The target is the bacterial Peptidase M54.

Target sequence: MAQVFLWWIGAAVASEDLLAAVRSQAEDAFSVGVRCWHGHERPTDSFDPRRLQHSSTSILKWLLETRPRHPGKIVGLTDVDLFIPILTFVYGEAQLGGRAAVVSTARLSSEGGFRPDHALLKDRVVKETVHELGHTFGLIHCPRPTCVMARSVNLVQVDAKDPRLCHDCGIRYAELQEQGRHRDE

Starting minibinder: SDEEEDEAEYQLTIKLLEVILRKAQEEGDDEGAEKAQNLLDFFRENKGRSIISLLKEAEKDLEDVFFKTLSDDEIRKFYIENGYEDVDPN

Modelled complex:
Amino acid sequence: MAQVFLWWIGAAVASEDLLAAVRSQAEDAFSVGVRCWHGHERPTDSFDPRRLQHSSTSILKWLLETRPRHPGKIVGLTDVDLFIPILTFVYGEAQLGGRAAVVSTARLSSEGGFRPDHALLKDRVVKETVHELGHTFGLIHCPRPTCVMARSVNLVQVDAKDPRLCHDCGIRYAELQEQGRHRDE
Amino acid sequence: SDEEEDEAEYQLTIKLLEVILRKAQEEGDDEGAEKAQNLLDFFRENKGRSIISLLKEAEKDLEDVFFKTLSDDEIRKFYIENGYEDVDPN
Repeated sequence: MAQVFLWWIGAAVASEDLLAAVRSQAEDAFSVGVRCWHGHERPTDSFDPRRLQHSSTSILKWLLETRPRHPGKIVGLTDVDLFIPILTFVYGEAQLGGRAAVVSTARLSSEGGFRPDHALLKDRVVKETVHELGHTFGLIHCPRPTCVMARSVNLVQVDAKDPRLCHDCGIRYAELQEQGRHRDE
Repeated sequence: SDEEEDEAEYQLTIKLLEVILRKAQEEGDDEGAEKAQNLLDFFRENKGRSIISLLKEAEKDLEDVFFKTLSDDEIRKFYIENGYEDVDPN
């Protein structure tokens, strides 16, 4: 039934407002059904104590092994800091054309202000989650800095993006969805 | 062990920078080639220190040359060829 499961796998209590915002924008951006999955399991083998970070690749593997038994996609949201080899952190990681993605809120919080800005955090998490979900549909990075599929390595770049596909990425998404329907038929 | 993991990531970092340097030279990107060579010198001159510490010190320069020089496909290929899967960072 649902094409995408959104799963809060962070250590803190989930923000239902955040999950609702992500779900709504993901449904709008891709014209797919999104449900929140409420499993209690959490990753146990991703932590690297030398870095005080979690391997995003290990979390992706864990999601694939633990996900609901459906043919759809699973997108994990966490509040732990993520790494892959060589990079000091990532906001997220996804399987290109696959089933799983993970996004972390840890580095998306406001900086330089005196108070947390919950609306800004929500906007950033929405953008990065739509971005990683886009990779699972087969979209690669877009050269337009305002497209949700633009690569972002800092908060300035994240804040410059719209939470939706640009025209060209929208066309590409439609092409990829058409190809998938023919293979299933 | 920590030493084995550090050596593996050190060697992976050197391999990546050599790929970046070669591509920059082939494309006539003198600035990219110079940055990649400077980073290679930095890591080689500091072998023996924690790789995690070295990566943090080089973070901005490494990130800059890495994402400016390699395409998405080249990044994915690099990780896959070196025993990592499904890496599509940021």

All structures and outcomes described here come from computation, and none has been measured experimentally.

The first candidate combines E59H and Y79M and scores below the starting design. In the binder's third helix, His59 still rests against target Thr88 but lacks the hydrogen bond that Glu59 makes. In the fourth helix, Tyr79 packs against target Ile84 and hydrogen-bonds to the backbone of Pro85, whereas methionine, with no hydroxyl, holds no lasting contact. Either loss could be responsible, and neither mutation is kept.

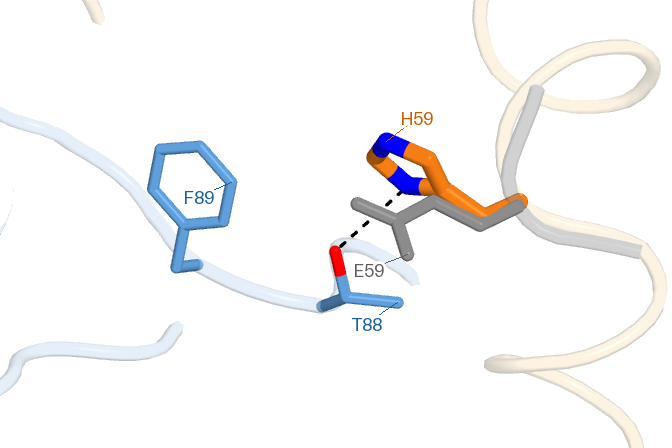
E59H beside target Thr88 and Phe89, with the old side chain in gray, the new one in orange and target residues in blue. Only one of the repeated predictions is pictured each time, with dashes for its possible hydrogen bonds; only those that persist from model to model count as bonds in the text.

F66N with D72L gives a far lower predicted affinity. The polar Asn66 gives up the ring's contact with target Leu87. Leu72 still touches target His141 and Arg151, but cannot reproduce the aspartate's hydrogen bonds to the histidine or its salt bridge to the arginine. Both mutations seem to mismatch their surroundings, though their shares of the loss cannot be separated. The working design stays as it was.

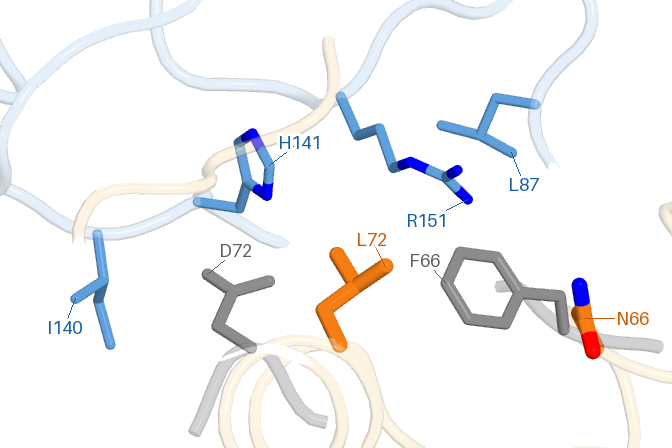
D72L and F66N with target Leu87, Ile140, His141 and Arg151.

G32A, in the binder's second helix, leaves the score essentially unchanged. Alanine generally suits a helix better than glycine, but neither engages the target here, and Gly32 stays.

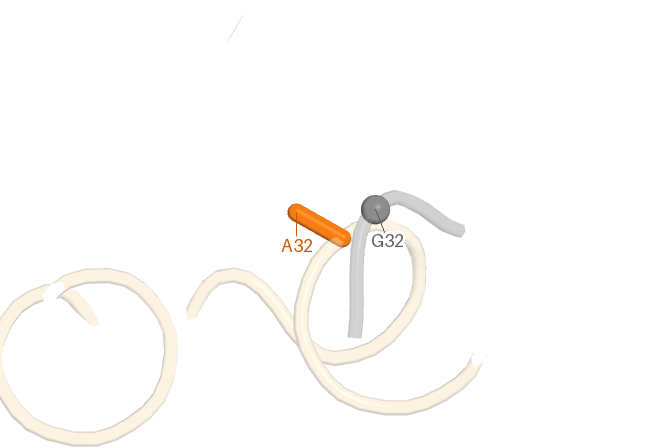
G32A, with no target residue close enough to be drawn.

The next candidate, E5A, scores level with the working design and is set aside. It removes a salt bridge between the first helix and target Arg50, perhaps at little cost because binder Asp2 and Asp6 also pair with that arginine.

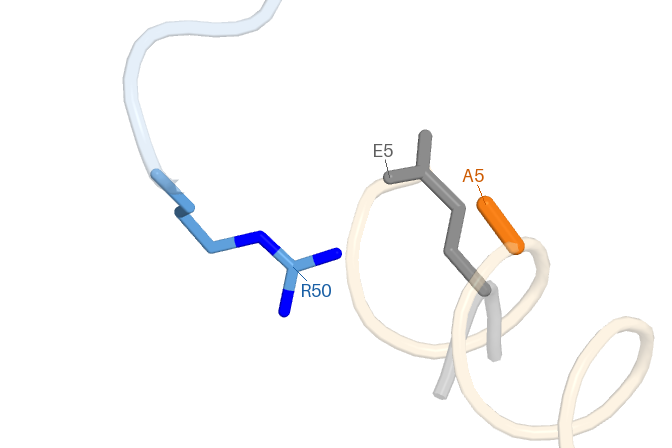
E5A near target Arg50.

Together, E59Q and D88H make no clear difference to predicted affinity. Gln59 preserves both the hydrogen bond and the packing with target Thr88, suggesting that a charge is unnecessary there. In the binder's terminal loop, His88 trades the aspartate's hydrogen bond to target His135 for a backbone hydrogen bond with Ala94, and lies against Leu96, His135 and His141. The gains and losses may cancel, and the pair is not adopted.

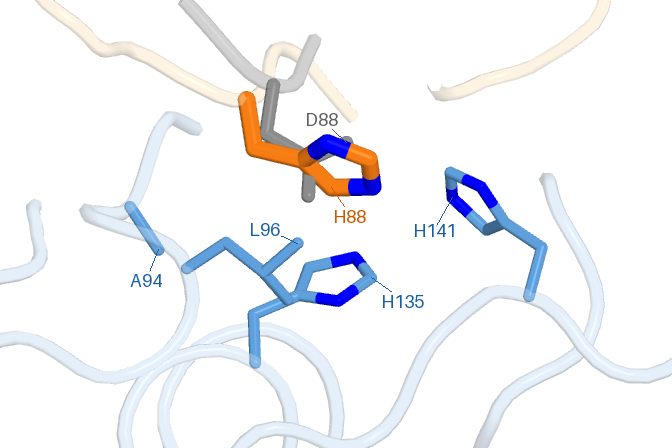
D88H among target Ala94, Leu96, His135 and His141.

E85L is also predicted to be neutral. Glu85, in the same loop, only grazes target Thr57, while leucine settles against Thr57 and Lys61. The added contact brings no evident benefit, so the glutamate remains.

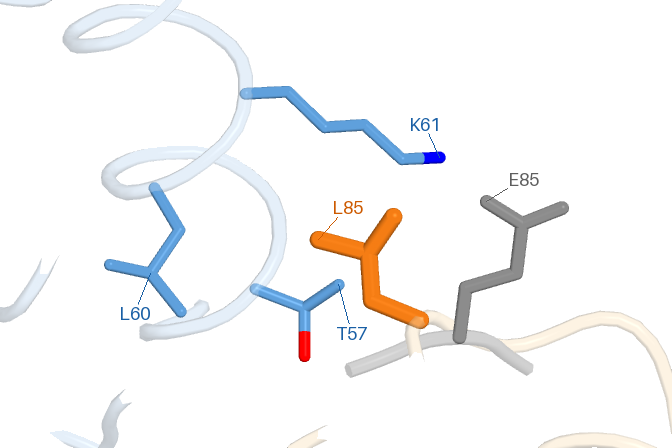
E85L with target Thr57, Leu60 and Lys61.

The combination of D2E and E63F is predicted to stabilize the complex. Glu2 stays against target Arg50 but loses the salt bridge. In the third helix, Glu63 merely brushes target Val153, whereas Phe63 packs against Leu87 and Phe89, and binder Glu59 now reaches Phe89 too. Covering these hydrophobic side chains with an aromatic ring is a plausible source of the gain, although neither mutation is tested alone. Both enter the working design.

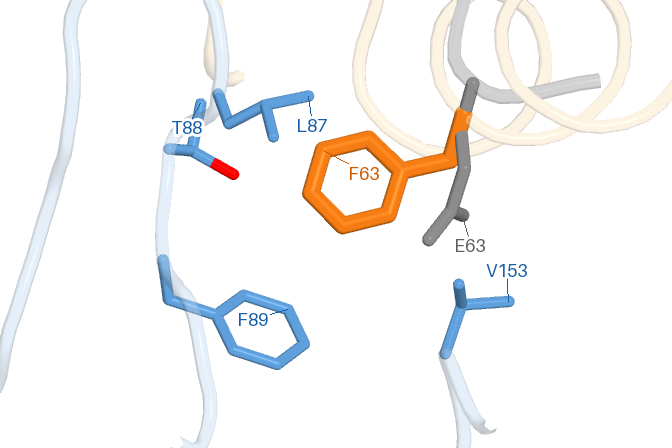
E63F with target Leu87, Thr88, Phe89 and Val153.

With L70V and R76M, the candidate scores below this new working design. Binder residue 70, in a loop, hardly touches target Arg151 as either leucine or valine. Met76, in the fourth helix, makes fuller contact with target Leu96 than the arginine does. The contacts do not account for the decline, and both mutations are dropped.

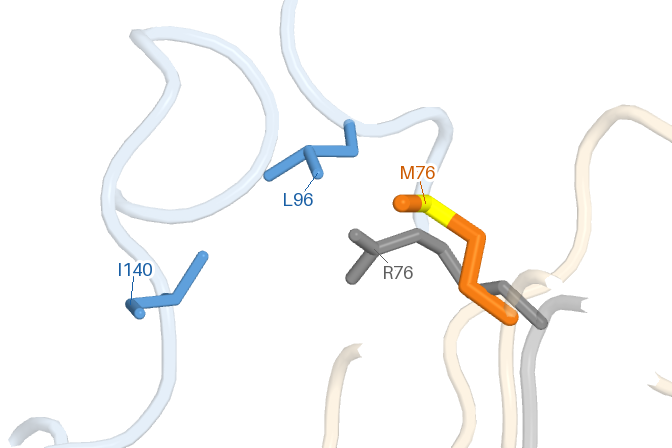
R76M near target Leu96 and Ile140.

F78D is predicted to destabilize the complex severely and is discarded. Phe78, in the fourth helix, is one of several hydrophobic binder residues gathered around target Ile86, and aspartate loses that contact. Placing a short, charged side chain in this cluster probably disrupts more than one position: binder Glu59 also parts from target Phe89, and binder Pro89 from target Leu87.

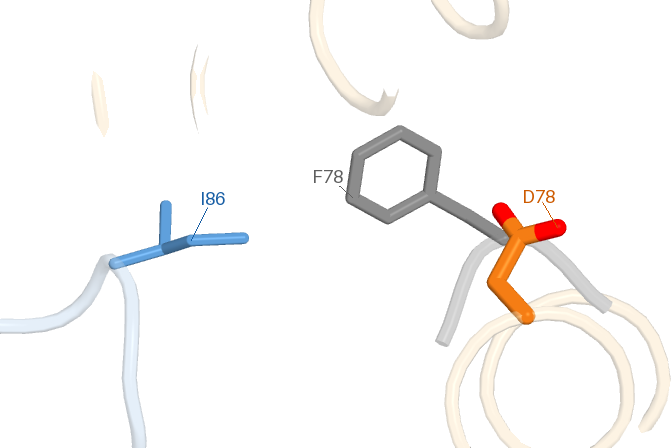
F78D beside target Ile86.

Predicted affinity is higher with D88L, which is carried forward. In the working design, Asp88 simply rests against target His135. Leu88 packs against both His135 and His141 and forms a backbone hydrogen bond with Ala94, while its neighbor Val87 gains contact with target Leu60 and Glu93. His88 made similar contacts in an earlier pair without a gain, so the backbone bond is unlikely to be the whole explanation. A nonpolar side chain may seat this stretch of the loop better.

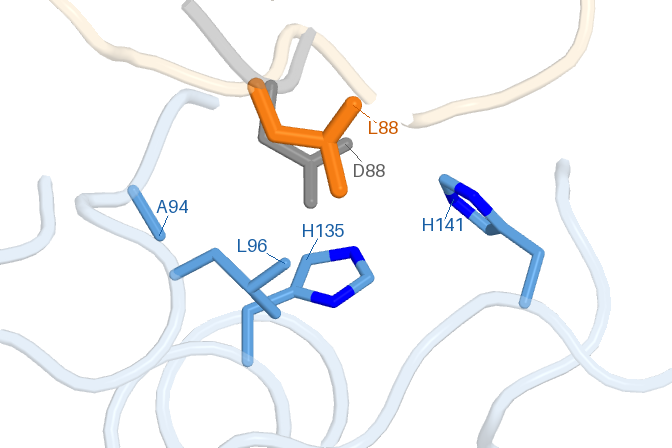
D88L among target Ala94, Leu96, His135 and His141.

E34A with F66M scores on a par with the updated working design and is not retained. Position 34, in the second helix, has no stable contact before or after. Met66 maintains the packing against target Leu87 that asparagine lost, which suggests that hydrophobic character matters more here than an aromatic ring.

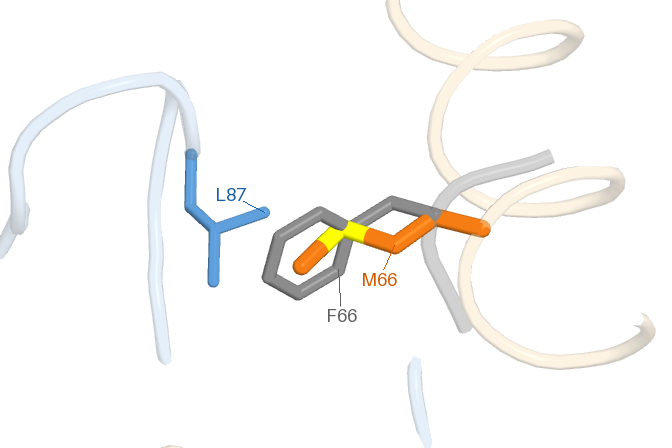
F66M beside target Leu87.

Adding a carbon through V19I has no appreciable effect on the score. Neither side chain at this first-helix position engages the target, and valine is kept.

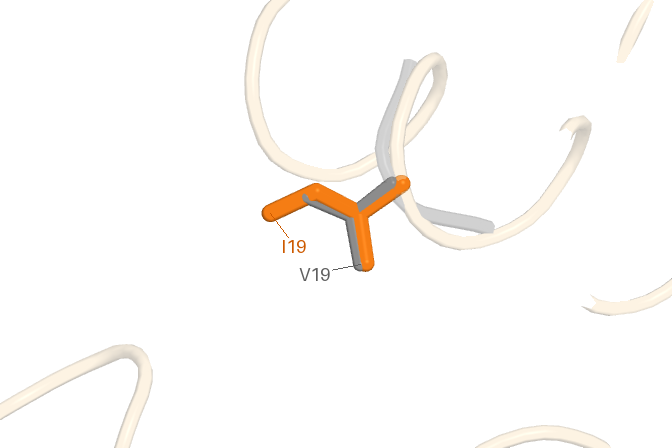
V19I, with no target residue within drawing range.

For L16F, also in the first helix, predicted affinity holds steady. Phenylalanine packs against target Ile86 as leucine does, and binder Phe66 now touches Ile86 as well. The cluster appears to accept the extra bulk without profiting from it, so Leu16 stays.

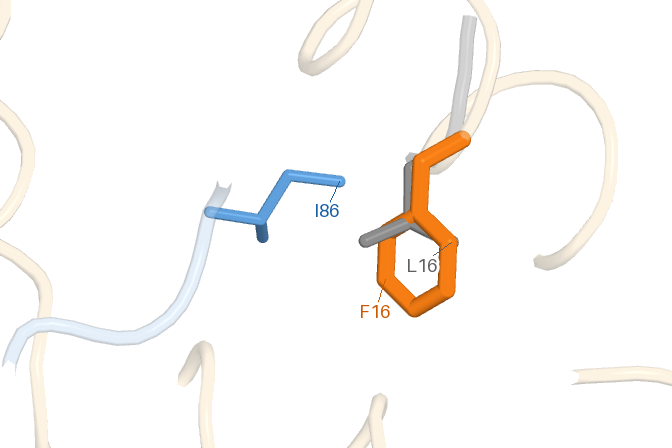
L16F beside target Ile86.

E5A returns, now paired with E74D, and the candidate scores about the same as the working design. Glu5 has no persistent contact in this background, and alanine only skims target Arg50. Residue 74, in the fourth helix, stays out of the interface with either acid. Neither mutation is adopted.

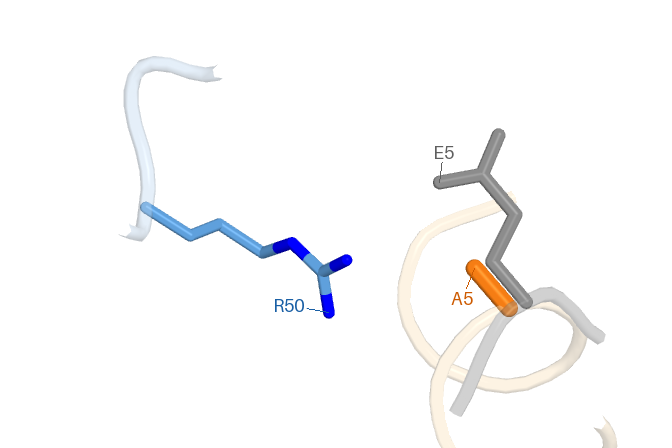
E5A and target Arg50.

Pairing E3A with F66M neither stabilizes nor destabilizes the modelled complex noticeably. Residue 3, near the start of the first helix, holds no target contact in either form, and Met66 again takes over the packing against target Leu87. The working design is left unaltered.

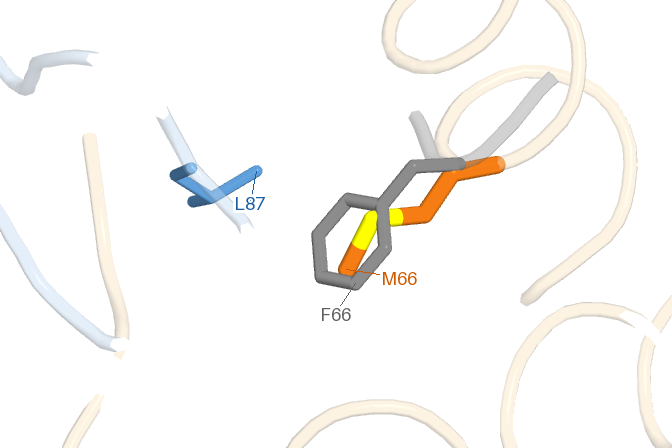
F66M next to target Leu87.

I80K with E85G produces little change in predicted affinity and is passed over. Residue 80, in the fourth helix, does not engage the target either way. By this stage Glu85 packs against target Thr57 and Lys61 and forms a salt bridge with the lysine, all of which glycine gives up. New contacts from binder Tyr84 to target Thr57 and from binder Asn90 to the target's Ser152 backbone may compensate, although nearby loop residues also lose some packing.

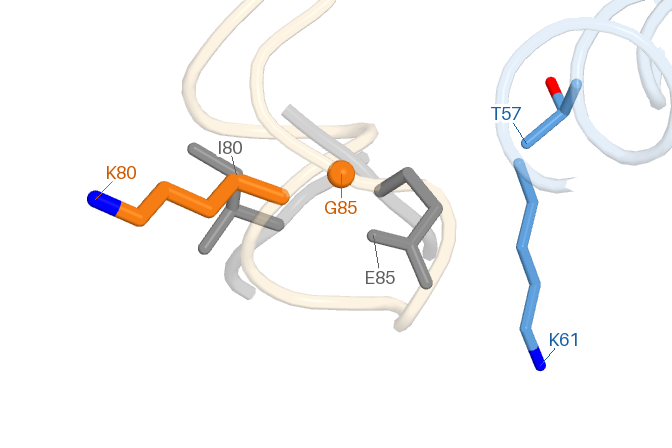
E85G and I80K with target Thr57 and Lys61.

The best design carries D2E, E63F and D88L. It scores far above the starting design, and its interface is predicted with confidence.

Final sequence: SEEEEDEAEYQLTIKLLEVILRKAQEEGDDEGAEKAQNLLDFFRENKGRSIISLLKEAEKDLFDVFFKTLSDDEIRKFYIENGYEDVLPN

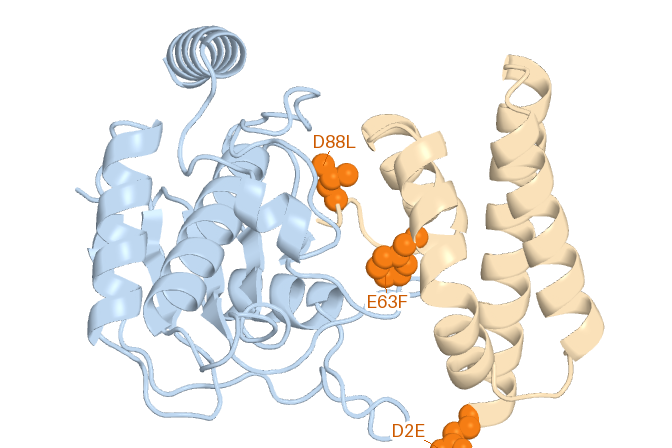
The whole final complex, with the target in pale blue, the binder in pale orange and the side chains that differ from the start as orange spheres.

Against this target, the predictions favor hydrophobic cover for the loop running from Ile84 to Phe89. Binder Leu12, Leu16, Leu55, Leu62 and Phe78 surround target Ile86, while Phe63, Phe66 and Phe67 cover Leu87, with Phe63 extending to Phe89. Phenylalanine at 16 and methionine at 66 are tolerated. The binder's terminal loop does best with leucine at 88, against target His135 and His141, while Asn90 hydrogen-bonds to the backbone of target Tyr91 and Gly92.

Around this core, the favored designs keep specific polar partners: Asp72 for target His141 and Arg151, Tyr79 for the Pro85 backbone, glutamate or glutamine at 59 for Thr88, and Asp6 and Glu9 for Arg50 and Arg51. The predictions argue most directly against aspartate at 78. On the evidence of paired mutations, they also discourage a polar residue at 66, loss of the hydrogen bonds at 59, 72 and 79, and L70V with R76M. Changes at 5 and 85, or at noncontacting positions such as 19 and 32, offer no predicted advantage.